The starting design is a nanobody that sits against a largely helical face of the bacterial ribonuclease VapC, making most of its contacts through CDR2.

Target sequence: MKGKVFFDSNLWVYLNSRDPKAAVVSELVNSHFSRIIVSSQVLGEIYHVLVRKGFTDKETAREIVSDLQESFIIAPVTSATVSSAVTLNIRHGYSYWDSLIIASALENGCTTLFSEDLHHTQRVDGRLAIINPFA

Starting nanobody: QVQLQESGGGLVQPGGSLRLSCAASGSISRIGVAGWYRQTPGNQRELVATILGKHLIYYADSLKGRFTISRENAENTVYLQMNSLKPEDTAIYYCKYYIELSDGEVVEYWGQGTQVTVSS

Folding the sequences together gives this model.
């Protein structure tokens, strides 16, 4: 399997909301279903946002995190991931948290990162395309 | 090969309830996002609700909390509980599954459609 795909955290949050962007995310999840990587950072962010924004209670948010763990490969954030993120922050000027998302995608063989809010750049290091699926 | 079996449609008075079901069978490796769509004559199918796992659920805004999508213990069956039905809910309802086959291919499967008619 080649050409893994990474989703920024807010795309997952749309999938459990009343926002019509959820329909776009649903189609993306399905068309890439076997190639999606979710990082441990993203799992934590999903839980936090669902609870903070009141989309779910804590127990439901826990179950959503569990559904993602059962459905997808979960990539750990390691000290190597952090080191790569720091390099991206310095070299490209992405925020640290965005750099951590990008680093996770790159180290897990992703060629596409779907994100609404990252600077729309065509490619990072010639290997990773950042695409806004709503544009 | 995968087959979808829909059931639960019919005629109901305004304010009534129906429960639609859709069972998938056949050579299934994993089930992706499943959902319900509806279609009136001359229009495109419109999304009603989707579900991934048991808790990642989206509802179209027009439903105003009247419908509930769910999956039972056998993850190959999805349901749509429709309450407080209105004449505008009259449509053909289709289930859709995205299913990963044993070779890793993800294929879209549609049910045959079930008629829901809400009339006084």
């Amino acid at each position: 399997m080649k050409g893994k795909v990474f989703f920024d955290s807010n795309l997952w949050v749309y999938l459990n909301s009343r926002d019509p962007k959820a329909a776009v995310v649903s189609e993306l999840v399905n068309s890439h279903f076997s190639r999606i990587i979710v990082s441990s950072q993203v799992l934590g962010e999903i839980y936090h946002v669902l609870v903070r924004k009141g989309f779910t209670d804590k127990e439901t948010a826990r179950e959503i995190v569990s559904d993602l763990q059962e459905s997808f490969i979960i990539a750990p954030v390691t000290s190597a991931t952090v080191s790569s993120a720091v390099t991206l922050n310095i070299r490209h000027g992405y925020s640290y948290w965005d750099s951590l998302i990008i680093a996770s995608a790159l180290e897990n063989g992703c060629t596409t990162l779907f994100s609404e809010d990252l600077h729309h750049t065509q490619r990072v290091d010639g290997r990773l395309a950042i695409i806004n699926p709503f544009a | 090969q995968v087959q979808l079996q829909e059931s639960g449609g019919g005629l109901v008075q305004p304010g009534g309830s129906l429960r639609l079901s859709c069972a998938a069978s056949g050579s299934i490796s994993r089930i992706g996002v499943a959902g319900w769509y509806r279609q009136t004559p001359g229009n495109q199918r419109e999304l009603v609700a989707t579900i991934l796992g048991k808790h990642l659920i989206y509802y179209a805004d027009s439903l105003k909390g009247r419908f509930t999508i769910s999956r039972e213990n056998a993850e190959n069956t999805v349901y749509l509980q429709m309450n407080s039905l209105k004449p505008e809910d009259t449509a053909i309802y289709y289930c859709k599954y995205y299913i990963e086959l044993s070779d890793g291919e993800v294929v879209e499967y549609w049910g045959q459609g079930t008629q829901v008619t809400v009339s006084s």

Numbering runs sequentially along each chain rather than by an antibody scheme, and residues belong to the binder unless marked as the target's. All structures here are modeled, so every effect on binding is a prediction.

In CDR2, Leu52 meets target Phe72, Leu56 lies against target Leu15, Ile64 and Leu68, and Tyr58 touches target Ala22. The backbones of Lys54 and His55 hydrogen-bond to target Asp67. In CDR1, Arg30 rests on target Phe33 and bonds to the backbone of target Ser71, while Val33 touches target Val29 and Asn30. Tyr98 of CDR3 also reaches target Asn30.

## Mutant 1: positions 54, 56, 98 and 104

The swaps are Lys54 to Tyr, Leu56 to Ile, Tyr98 to Phe and Gly104 to Asp. The first three alter residues just described, and Gly104 grazes target Ser34. Predicted affinity rises, making this mutant the current lead. Ile56 keeps the hydrophobic contacts and adds target Asp67, Tyr54 and Phe98 retain their predecessors' partners, and Asp104 has no steady contact. Isoleucine may fit better, but no single swap can be credited.

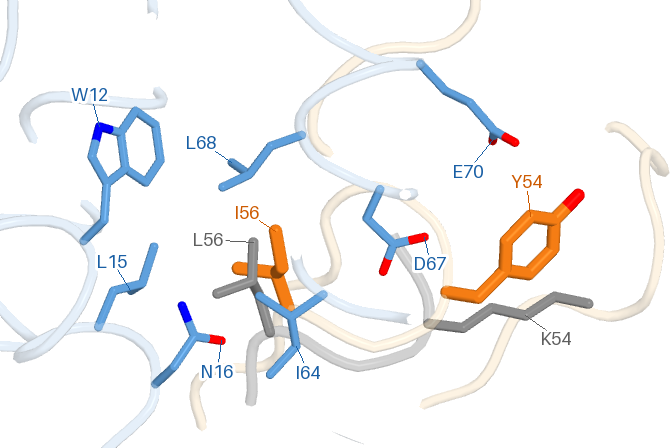
Leu56 to Ile and Lys54 to Tyr near target Leu15, Ile64 and Asp67, with old side chains gray, new ones orange and target residues blue. Only one of the repeated predictions is pictured each time, with dashes for its possible hydrogen bonds; the discussion ignores those that don't recur across predictions.

## Mutant 2: positions 32, 52, 54 and 106

This mutant combines Gly32 to Ser, Leu52 to Ile, Tyr54 to Trp and Val106 to Ile. Gly32 skims target Phe33, Leu52 touches target Ser71 and Phe72, Tyr54 bonds to target Asp67, and Val106 covers target Phe33 and Ser34. Predicted affinity is about unchanged, and the current lead stays. Ser32 reaches target Ser71, while Ile52 trades that contact for target Val29. The other two keep their partners, so contacts seem merely redistributed.

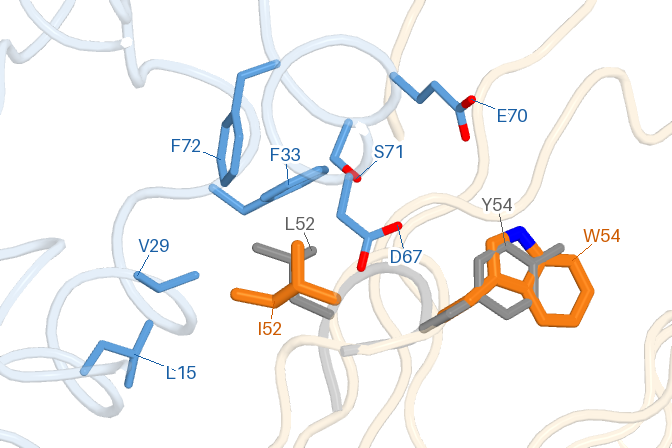
Leu52 to Ile and Tyr54 to Trp near target Val29, Asp67 and Phe72.

## Mutant 3: position 30

Arg30 to Gln replaces a side chain bonded to the backbone of target Ser71. The mutant is a poorer predicted binder. Gln30 only brushes target Phe33, Glu70 and Ser71, probably because it is too short to keep the bond.

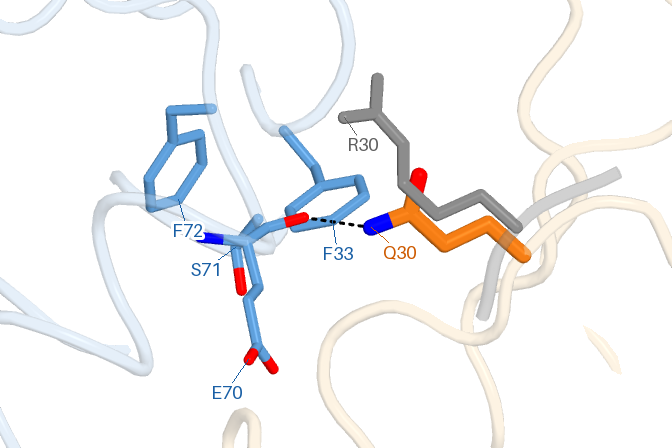
Arg30 to Gln beside target Phe33, Glu70 and Ser71.

## Mutant 4: position 100

Glu100 to Arg reverses the charge of a CDR3 residue with no lasting target contact. The swap is expected to enhance affinity and joins the current lead. Arg100 bonds to the backbones of target Phe33 and Ser71, and Asp103 now touches target Ile73. Either these contacts or the removal of a negative charge could account for the gain.

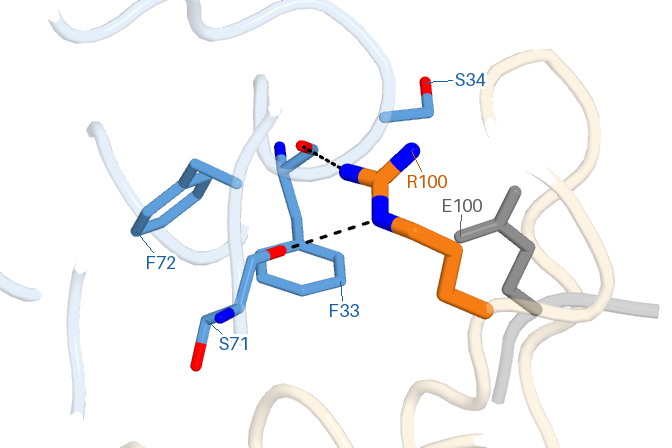
Glu100 to Arg beside target Phe33 and Ser71.

## Mutant 5: position 106

Val106 to Ile, now made alone, enlarges the CDR3 side chain lying against target Phe33 and Ser34. It underperforms the current lead in silico. Ile106 touches the same residues and Leu52 gains target Phe33, so the contacts do not explain the loss.

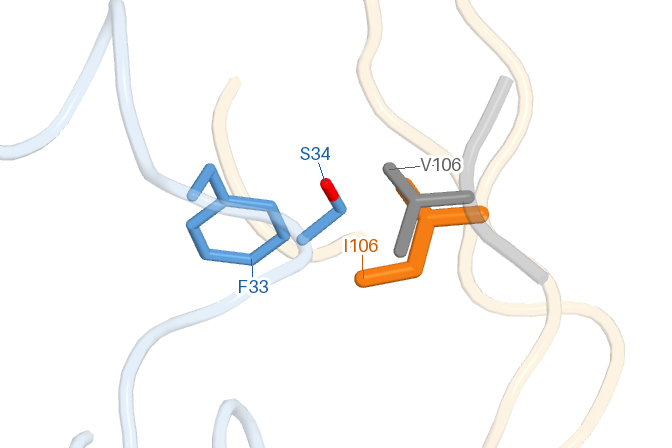
Val106 to Ile against target Phe33 and Ser34.

## Mutant 6: position 52

Leu52 to Phe puts an aromatic ring where leucine meets target Phe72. Predicted affinity falls sharply. Phe52 contacts target Leu15 and Val29 instead, which suggests that the larger, flat ring cannot sit where leucine does.

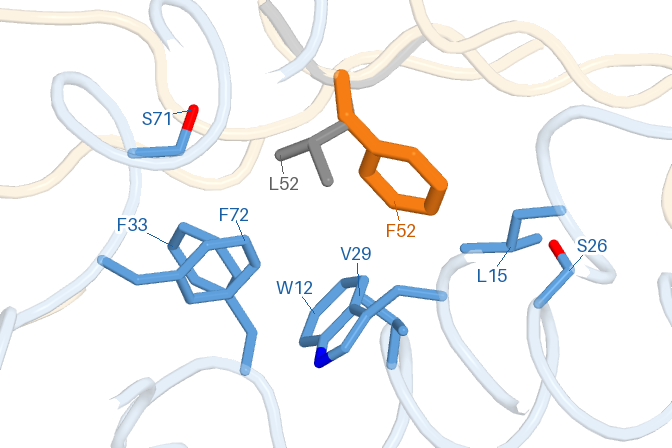
Leu52 to Phe among target Leu15, Val29 and Phe72.

## Mutant 7: positions 32, 33, 54 and 56

Here the swaps are Gly32 to Ala, Val33 to Pro, Tyr54 to Ala and Ile56 to Phe. The first two residues border target Phe33, Tyr54 bonds to target Asp67, and Ile56 fills the patch around target Leu15, Ile64 and Leu68. The result is a much poorer predicted binder. Ala54 keeps the backbone bond, while Phe56 gains target Trp12 and loses target Asp67. Crowding by the ring or strain from proline is plausible, though neither is isolated.

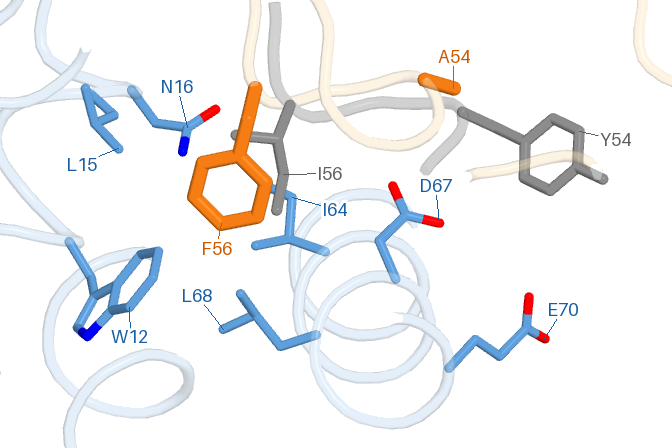
Ile56 to Phe and Tyr54 to Ala near target Trp12, Leu15 and Asp67.

## Mutant 8: positions 53, 56, 58 and 100

Gly53 to Met, at the edge of target Asp67 and Ser71, accompanies Ile56 to Thr, Tyr58 to Phe and Arg100 to Ile. Ile56 occupies its hydrophobic patch, Tyr58 lies along target Ala22, Ala23 and Ser26, and Arg100 bonds to the target backbone. Together the swaps are expected to reduce affinity. Met53 gains backbone hydrogen bonds, but Thr56 disengages, Phe58 moves to target Asn30, and Ile100 touches target Phe72 without arginine's bonds. Lost hydrophobic contact at position 56 may contribute.

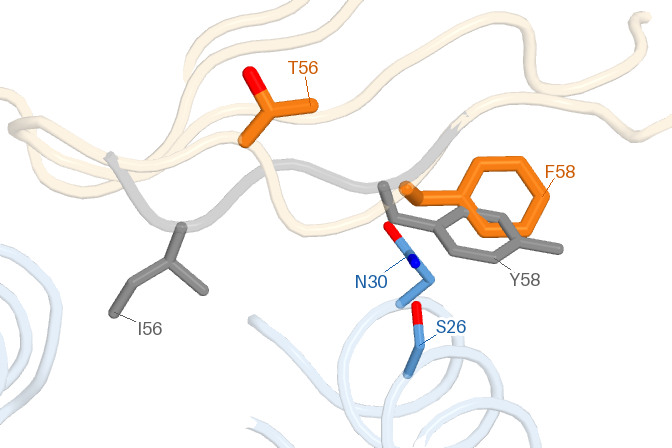
Tyr58 to Phe and Ile56 to Thr with target Ser26 and Asn30, the old binder overlaid on the new pose.

## Mutant 9: position 100

Arg100 to Thr shortens the side chain that bonds to target Phe33 and Ser71. This mutant outperforms the current lead in silico and replaces it. Thr100 makes no steady contact, but Arg30 now lies against target Glu70, Ser71 and Phe72. The Arg100 bonds are apparently dispensable, and a small, neutral residue may let Arg30 settle into the same area.

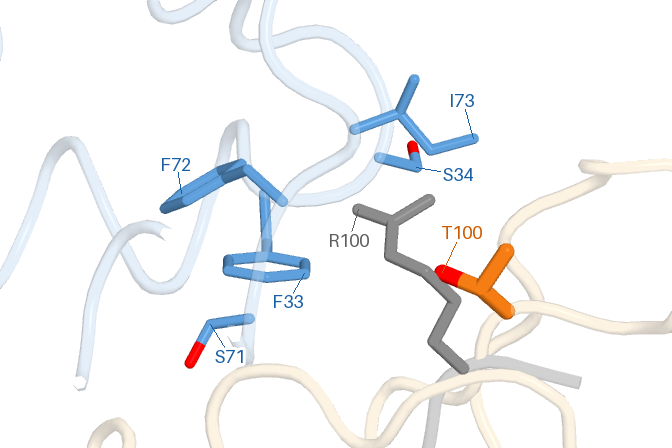
Arg100 to Thr near target Phe33, Ser71 and Phe72.

## Mutant 10: position 106

Val106 to Arg brings length and charge to the contact with target Phe33 and Ser34. Predicted affinity falls steeply. Arg106 keeps both partners and bonds to the backbone of target Phe33, yet Arg30 loses target Ser71 and Phe72, and Leu52 loses target Phe33. Disturbing these neighbors probably costs more than the bond returns.

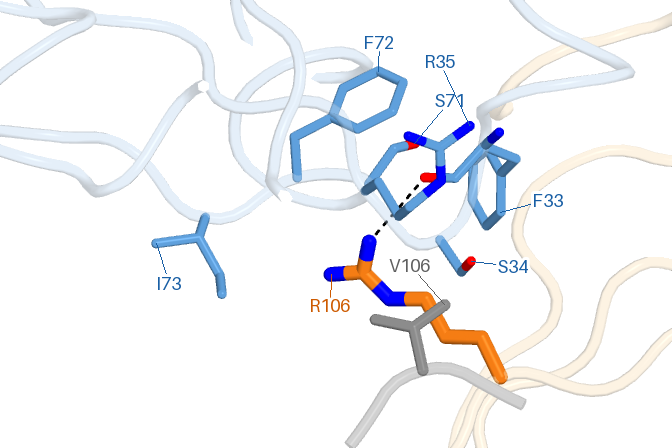
Val106 to Arg near target Phe33, Ser34 and Ser71.

## Mutant 11: position 52

Leu52 to Val trims a residue now nestled among target Trp12, Phe33, Ser71 and Phe72. The swap is expected to reduce affinity greatly. Val52 retains only target Phe72. With phenylalanine also faring badly, the site appears to need an aliphatic side chain of leucine's size.

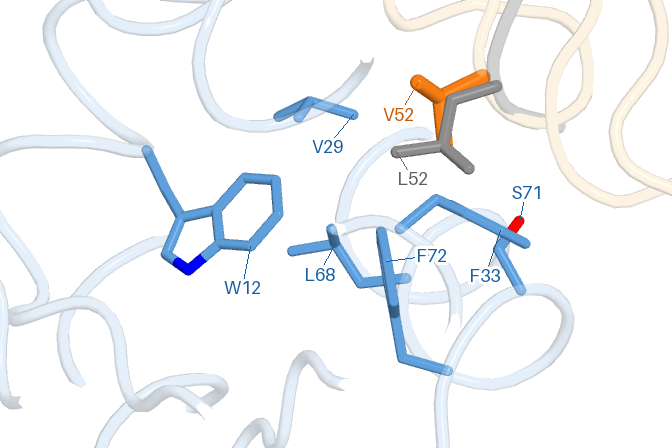
Leu52 to Val among target Trp12, Phe33 and Phe72.

## Mutant 12: position 32

Gly32 to Asp adds a carboxylate where glycine lightly brushes target Phe33 and Ser71. The mutant underperforms badly in silico. Asp32 meets target Phe33 and the nanobody shifts, bringing framework residues Tyr37 and Leu47 onto the target while Arg30 loses its packing. There is probably little room to bury a charge here.

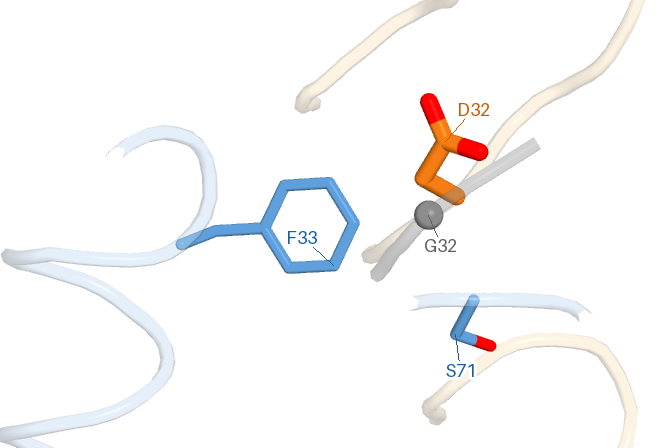
Gly32 to Asp beside target Phe33 and Ser71.

## Mutant 13: positions 50, 52, 53 and 98

The swaps are Thr50 to Leu, Leu52 to Asn, Gly53 to Lys and Phe98 to Trp. Thr50 grazes target Ser26 and Asn30, Leu52 fills the aromatic pocket, Gly53 skims target Asp67 and Ser71, and Phe98 touches target Phe33. This is a far poorer predicted binder. It cannot be placed reliably on the target, so no contacts explain the result, although a polar residue at position 52 is one suspect.

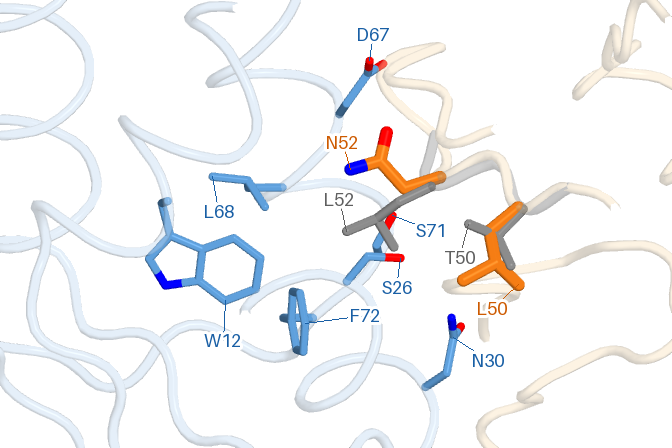
Leu52 to Asn and Thr50 to Leu, overlaid on the earlier design's pose, near target Trp12, Asn30 and Phe72.

## Mutant 14: positions 52, 53, 58 and 98

Leu52 to Lys, Gly53 to Ser and Phe98 to Tyr alter three of the same contacts, and Tyr58 to Leu removes the ring beside target Ala22, Ala23 and Ser26. Predicted affinity falls a long way. No dependable binding arrangement emerges. Lysine should suit the aromatic pocket poorly, but its share of the loss is unknown.

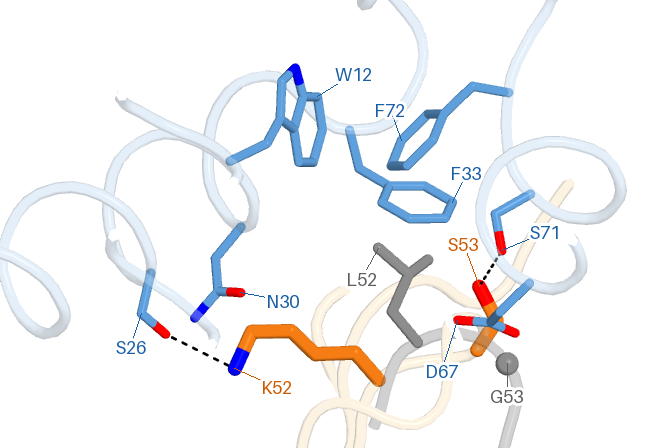
Leu52 to Lys and Gly53 to Ser with target Trp12, Phe33 and Phe72.

## Mutant 15: position 33

Val33 to Asn places an amide where valine touches target Val29 and Phe33. The mutant underperforms in silico by a wide margin. Asn33 bonds to target Ser71 instead, Arg30 loses packing, and His55 switches a hydrogen bond from target Asp67 to target Glu63. The new bonds seem a poor exchange for nonpolar contact.

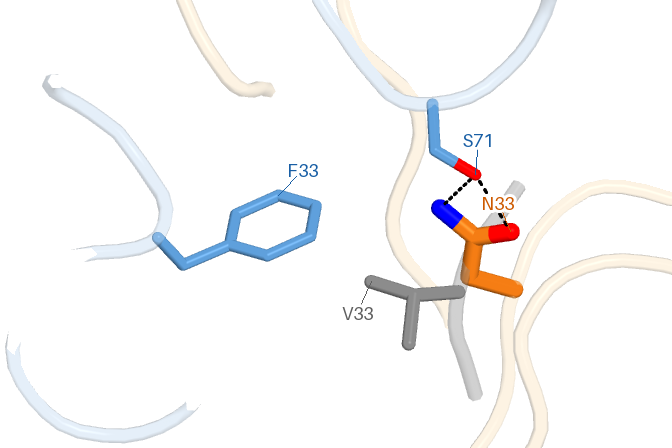
Val33 to Asn near target Phe33 and Ser71, with the old binder overlaid on the new pose.

## Mutant 16: positions 31, 54, 98 and 100

This mutant carries Ile31 to Val, Tyr54 to Phe, Phe98 to Met and Thr100 to Ile. Ile31 grazes target Glu70 and Ser71, Tyr54 bonds to target Asp67, Phe98 meets target Phe33, and Thr100 has no steady partner. Predicted affinity falls. Met98 adds target Asn30 and Ile100 reaches target Phe33, but Arg30 no longer lies against target Glu70, Ser71 and Phe72. That loss may be the cause, though it cannot be traced to one swap.

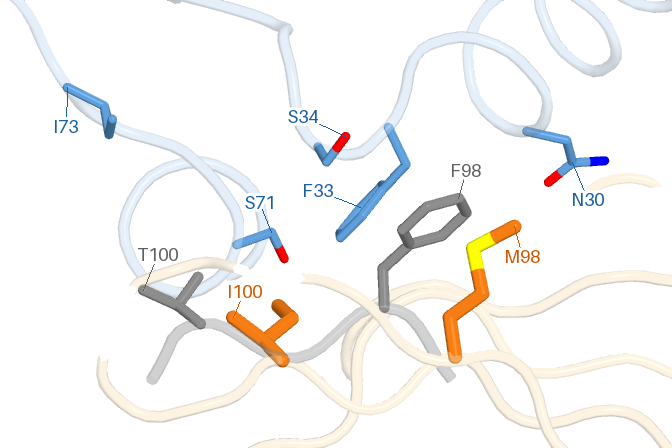
Phe98 to Met and Thr100 to Ile near target Asn30, Phe33 and Ser71.

## What VapC wants from a binder

The best design is mutant 9, a far better predicted binder than the start, with a confidently modeled interface. It carries Lys54 to Tyr, Leu56 to Ile, Tyr98 to Phe, Glu100 to Thr and Gly104 to Asp.

Final nanobody: QVQLQESGGGLVQPGGSLRLSCAASGSISRIGVAGWYRQTPGNQRELVATILGYHIIYYADSLKGRFTISRENAENTVYLQMNSLKPEDTAIYYCKYFITLSDDEVVEYWGQGTQVTVSS

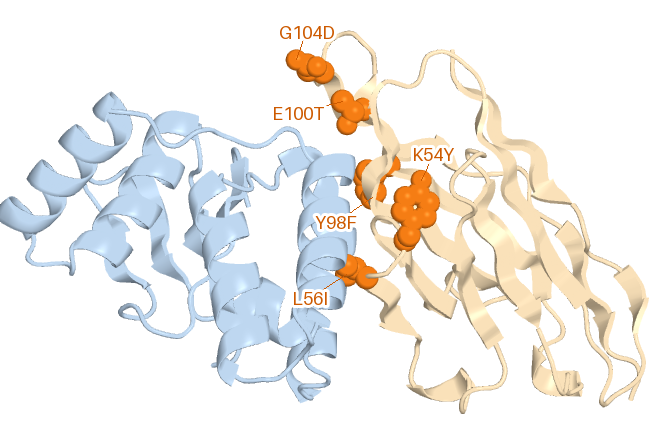
The final complex, with the target pale blue, the binder pale orange and side chains that differ from the start as orange spheres.

The predictions favor closely fitted nonpolar side chains around target Phe33: leucine at 52, which also reaches target Trp12 and Phe72, and valine at 33 and 106. They favor arginine at 30, bonded to the backbone of target Glu70, with a small, neutral threonine at 100. Ile56, Tyr58, Phe98 and Asp104 extend the interface, although their positions are varied only in combination. The backbone at 54 and 55 holds target Asp67, a bond that survives every swap at 54.

The predictions disfavor shrinking Leu52 or making it aromatic, enlarging Val106, making Val33 polar and putting an acid at 32. In these models, a new hydrogen bond is a poor bargain when it dislodges Arg30 or the hydrophobic contacts beside it.